The target is a bacterial WYL domain-containing protein, possibly a single domain of it. Its binding site spans a helix, several strands and the adjoining loops, and mixes aromatic side chains with many acidic ones.

Target sequence: MLVEACPLERHEQAGNRDNTISRILIMSHWNYRVIEKYHKETDTSTYHIHEVYYADNGIIEGWSESAVEPMGETVDELREDIRFFMKAFQKPVLKEETKNGESVLVPQNNTQKINDGHYFELMDRAGVAVDYIYQFLGCHPIIIKDSNLREIYERAEKALAELYQEAGQLEFEQANKKG

The starting design is a 73-residue minibinder: MTFDELLFWRMLKRMLRKLEAHELRARRQDGSGRMTPAQFLDYLRRIARDNGLDDPRIVEVLDQIAAVVKAQQ

The binder's first helix lies against target Trp30, Tyr32 and Phe84, its short strand pairs with the target backbone at Trp63, and its second helix meets target His29 and Tyr53. All structures here are computed, so every effect on binding is a prediction, not a measurement. Each mutant is compared with the parent sequence, meaning the best design up to that point.

## Position 29 in the loop

Q29E is predicted to destabilize the complex severely and is not kept. Binder Gln29 rests against target Ile60, Glu61, Val104 and Leu105, and hydrogen-bonds to the backbones of Glu61 and Leu105. A glutamate side chain cannot donate a hydrogen bond and may be repelled by Glu61, although the mutant cannot be placed reliably enough to confirm this.

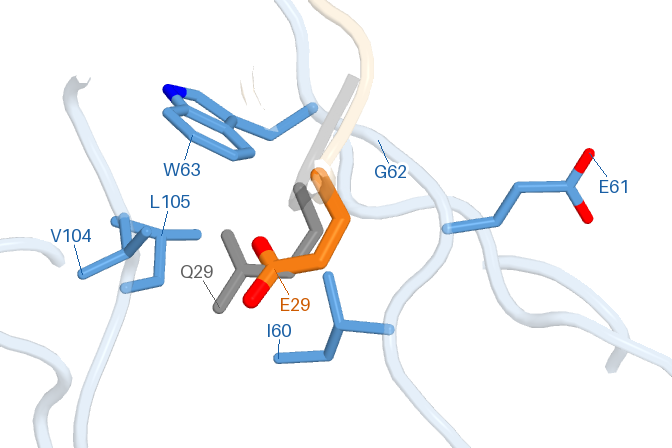
Q29E near target Ile60, Glu61, Val104 and Leu105, with the old side chain gray, the new one orange and target residues blue. The close-ups each come from a single predicted structure, whose polar contacts are dashed; some don't hold up in repeat predictions, and the text doesn't count them.

## Positions 15 and 47

Together, M15T+I47V are predicted to stabilize the complex, and both enter the parent sequence. In the binder's first helix, Thr15 gives up the methionine's contact with target Tyr53; in the second, Val47 meets target His29 as isoleucine does. Binder Arg10 gains packing against target Asp81, while binder Lys13 loses its salt bridge to Glu77. These changes do not clearly explain the gain, and neither mutation can be credited alone.

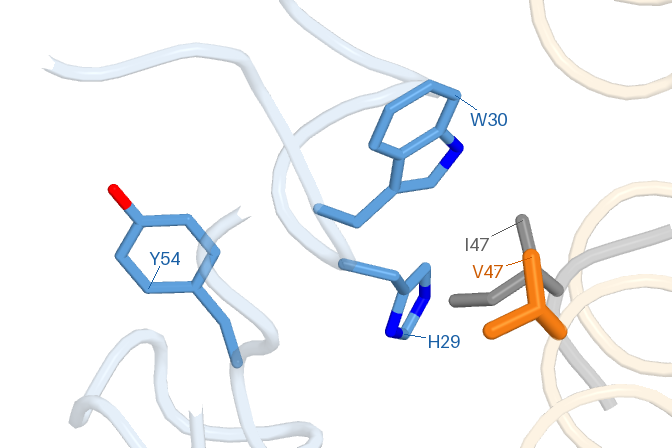
I47V beside target His29, Trp30 and Tyr54.

## Aspartate at position 3

F3D, near the start of the first helix, is predicted to stabilize the complex. Aspartate retains the contact with target Phe84 and adds a salt bridge to Lys87, suggesting that this basic edge of the site suits an acid better than an aromatic ring. The mutation is carried forward.

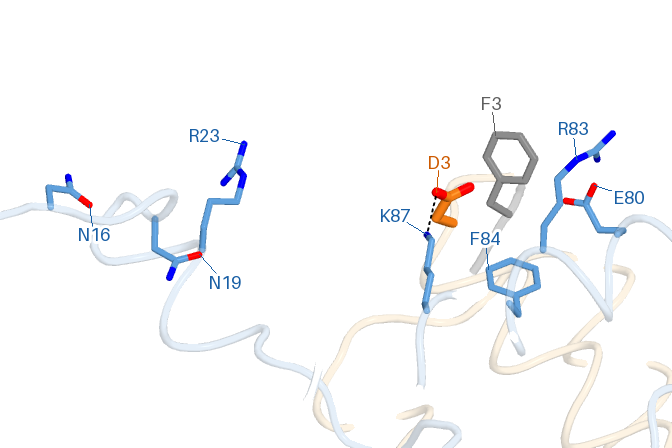
F3D with target Arg83, Phe84 and Lys87.

## Asparagine at position 47

V47N leaves predicted stability about the same. The polar side chain only grazes target His29, where valine packs, but binder Asn51 gains a hydrogen bond to the backbone of target Ser28. Such adjustments may offset the loss. The parent sequence keeps Val47.

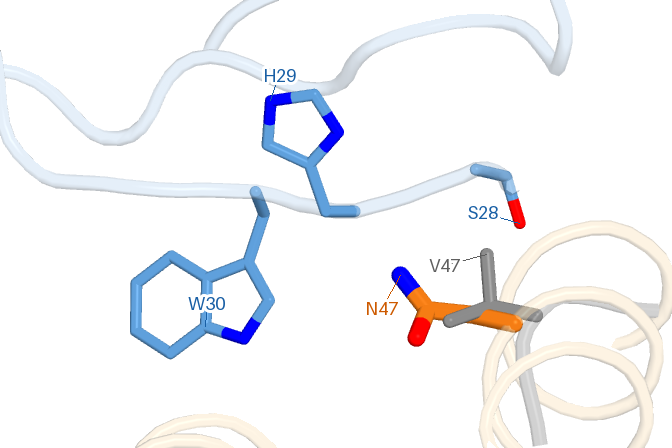
V47N beside target Ser28, His29 and Trp30.

## Histidine at position 13

K13H is predicted neither to stabilize nor to destabilize the complex, so lysine stays. Its salt bridge from the first helix to target Glu73 disappears, and histidine finds no lasting partner. That ion pair therefore seems to contribute little here.

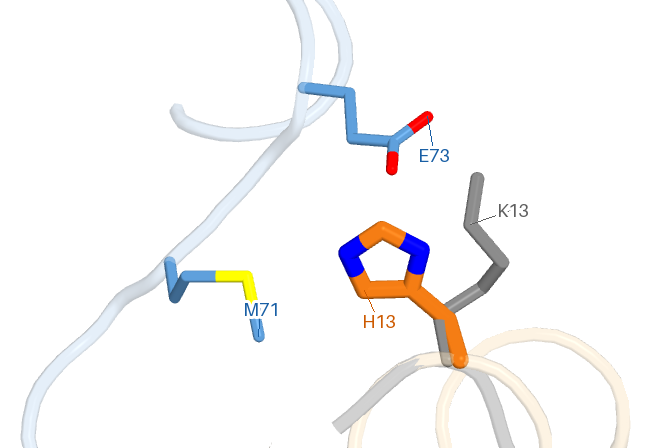
K13H near target Met71 and Glu73.

## Proline at position 28

R28P is predicted to destabilize the complex greatly and is set aside. Both residues only brush target Glu61, Gly62 and Trp63, so direct contacts explain little. Proline lacks an amide hydrogen and restricts the backbone, which may disturb the binder strand whose neighboring Arg27 and Gln29 pair with the target.

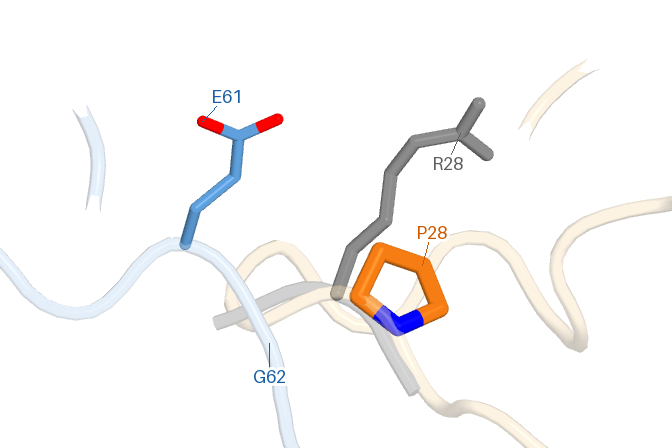
R28P opposite target Glu61 and Gly62.

## Asparagine at position 25

With R25N, predicted stability is essentially unchanged. This binder loop residue keeps its backbone pairing with target Glu65 and adds hydrogen bonds to Ser66 and the Glu65 backbone. The new bonds may merely replace those made with water. Arg25 remains.

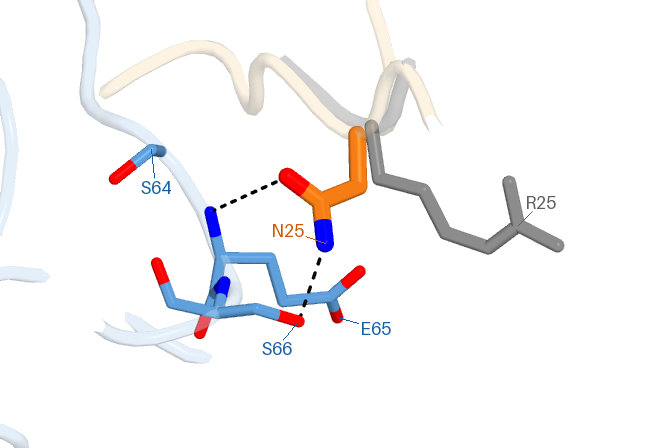
R25N alongside target Ser64, Glu65 and Ser66.

## Positions 6 and 13

The first-helix mutant L6I+K13R is predicted to destabilize the complex, and neither mutation is retained. Binder Ile6 contacts target Phe84 as leucine does, while Arg13 keeps the salt bridge to target Glu73 and adds one to Glu77. The contacts do not account for the decline. Isoleucine's weaker preference for helices could contribute, but the two effects are not separated.

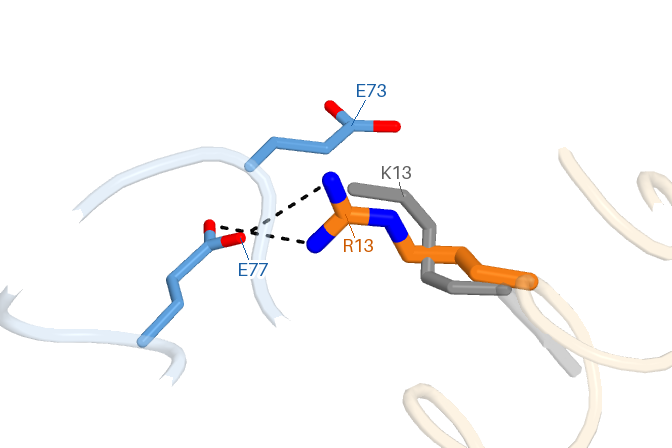
K13R with target Glu73 and Glu77.

## Lysine at position 28

R28K has no appreciable predicted effect, and the parent sequence stands. Lysine, like arginine, makes only glancing contact with target Glu61, Gly62 and Trp63. Its tolerance fits the idea that proline's penalty at this strand position comes from the backbone.

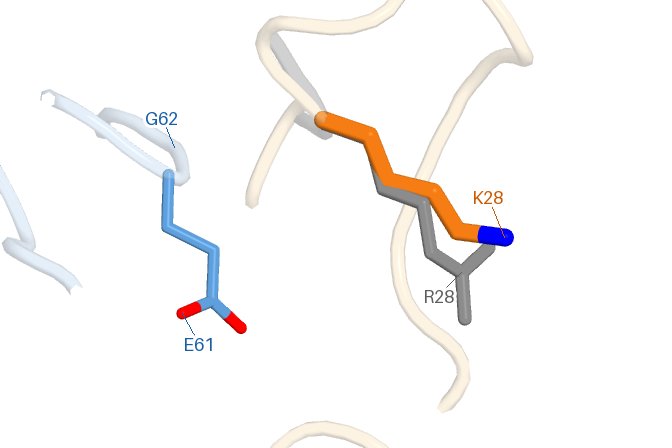
R28K opposite target Glu61 and Gly62.

## Lysine at position 25

The R25K complex is predicted to be about as stable as that of the parent sequence, which is retained. Packing and backbone pairing with target Glu65 both persist. Arginine, asparagine and lysine all preserve this pairing, so the main chain probably matters most.

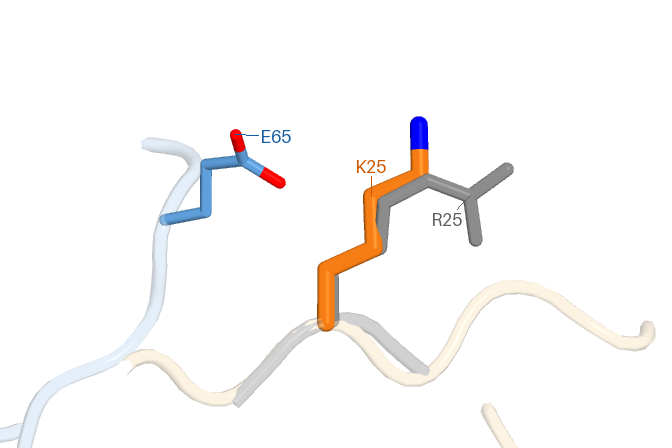
R25K beside target Glu65.

## Glutamate at position 3

D3E is predicted to be neutral for the complex. The longer acid keeps the contacts with target Phe84 and Lys87 and reaches Arg83, but also approaches the target's negatively charged Glu80. Attraction and repulsion may cancel, and Asp3 stays.

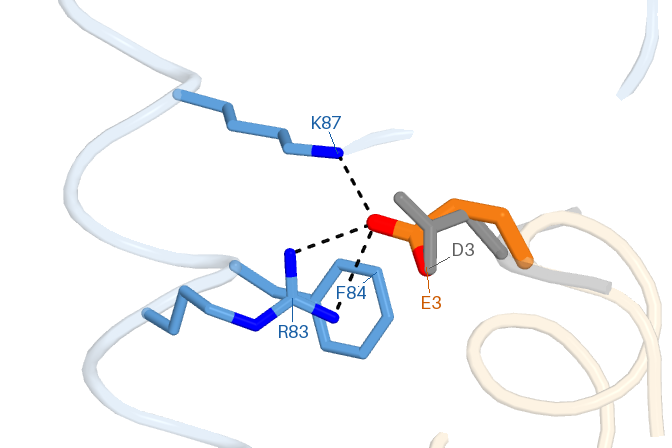
D3E with target Arg83, Phe84 and Lys87.

## Valine at position 4

Predicted stability hardly moves with D4V, which is not adopted. Binder Asp4, in the first helix, only skims target Ile26, and valine has no consistent contact. The position appears peripheral to the interface.

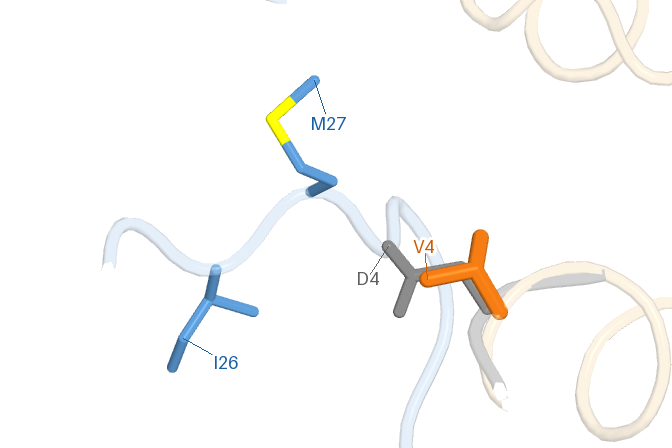
D4V near target Ile26 and Met27.

## Alanine at position 7

L7A is predicted to stabilize the complex and joins the parent sequence. Leucine in this first-helix position touches target Asn31, Tyr32 and Phe84, whereas alanine reaches only Phe84. Elsewhere, binder Arg14, Val47 and Asp50 gain packing against target Phe85, Ser28 and Met27, respectively, and Asp50 no longer sits close to target Asp56. The smaller side chain may let both helices settle more favorably.

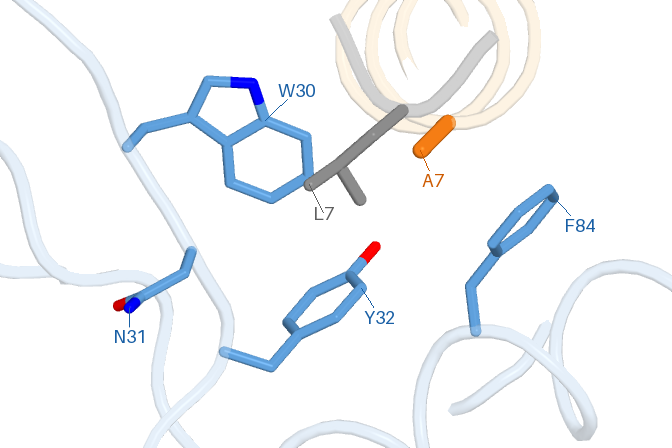
L7A among target Trp30, Asn31, Tyr32 and Phe84.

## Valine at position 17

The R17V mutation is predicted to destabilize the complex, so arginine is kept. Binder Arg17 extends from the first helix to target Met71, while valine makes no sustained contact. Farther along the helix, the salt bridge from binder Asp3 to target Lys87 and the packing of binder Leu6 on Phe84 also vanish. The long side chain may help seat the whole helix.

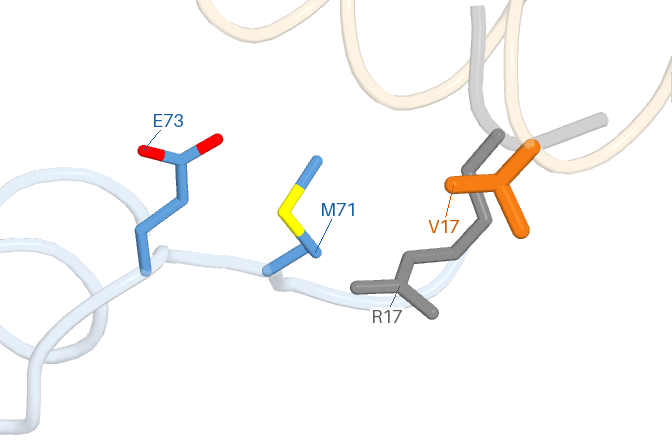
R17V near target Met71 and Glu73.

## Leucine at position 34

R34L makes little difference to predicted stability and is not carried forward. The binder loop loses a salt bridge to target Glu65, which leucine scarcely reaches. The bridge may be dispensable because binder Arg27 also pairs with that glutamate.

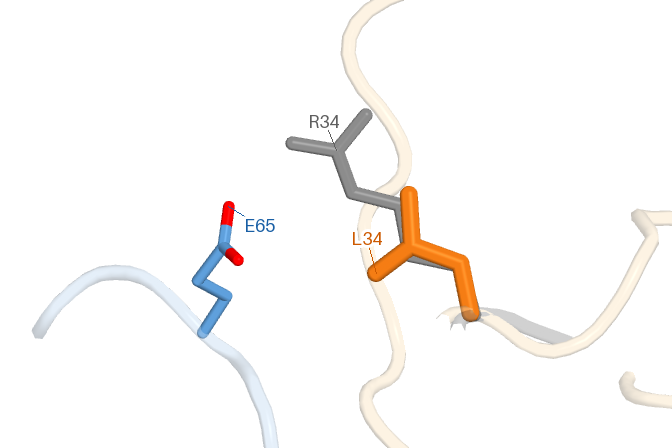
R34L beside target Glu65.

## Leucine at position 10

R10L, in the first helix, is predicted to stabilize the complex and is kept. Arginine forms salt bridges to target Glu77 and Asp81 and a hydrogen bond to the Met71 backbone. Leucine gives these up and lies against target Glu77, Glu80, Asp81 and Phe84. Binder Trp9 and Lys13 also engage Glu77, although binder Asp3 loses its bridge to Lys87. Despite the surrounding charge, the Phe84 ring and the acids' methylene groups may offer a surface better suited to a nonpolar residue.

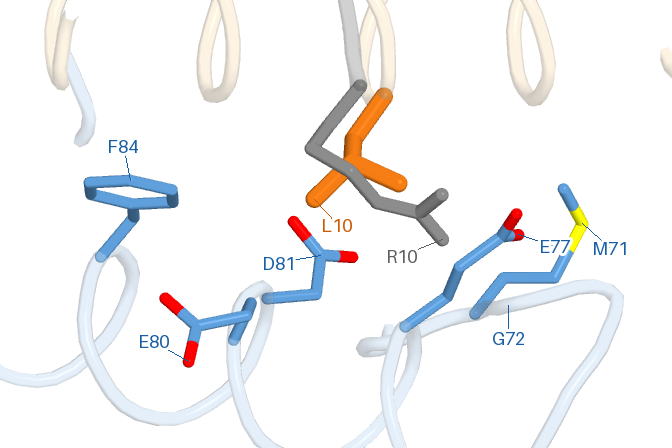
R10L among target Met71, Glu77, Glu80, Asp81 and Phe84.

## What the predictions favor

The best design overall carries F3D+L7A+R10L+M15T+I47V, a combination predicted to stabilize the complex greatly relative to the start.

Final sequence: MTDDELAFWLMLKRTLRKLEAHELRARRQDGSGRMTPAQFLDYLRRVARDNGLDDPRIVEVLDQIAAVVKAQQ

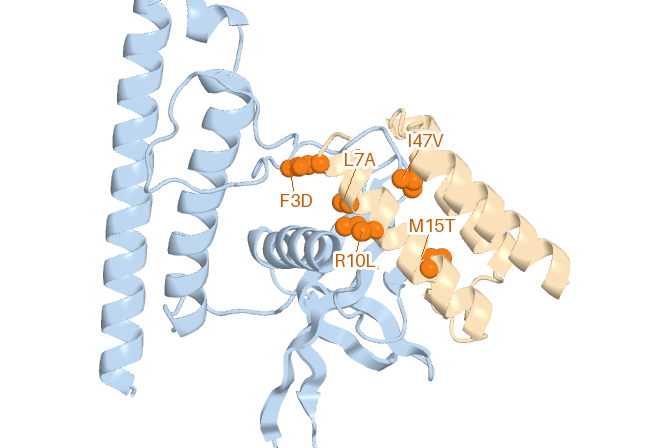
The final complex, with the target pale blue, the binder pale orange and side chains that differ from the start as orange spheres.

Along the binder's first helix, the predictions favor an acid at position 3 near target Arg83 and Lys87, a small residue at 7 and leucine at 10 against target Phe84, and arginine at 17 beside target Met71 and Glu73. In the loop after the strand, they strongly favor glutamine over glutamate at 29, plausibly as a neutral donor to the target backbone. Thr15 and Val47 are supported only as a pair.

Other binder residues carry much of the modeled interface but are never varied, so their importance is inferred. Arg14 bridges target Glu51 and Asp81, Arg27 lies on target Trp63 and bridges Glu65 and Glu102, Phe8 and Met11 cover target Trp30, and Phe40 and Tyr43 meet target Tyr53.

Binder positions 4, 13, 25 and 34 tolerate the single mutations tried, and extra polar contacts do not reliably improve predicted binding. The changes the predictions disfavor are glutamate at 29, proline in the strand at 28, valine at 17 and the L6I+K13R combination.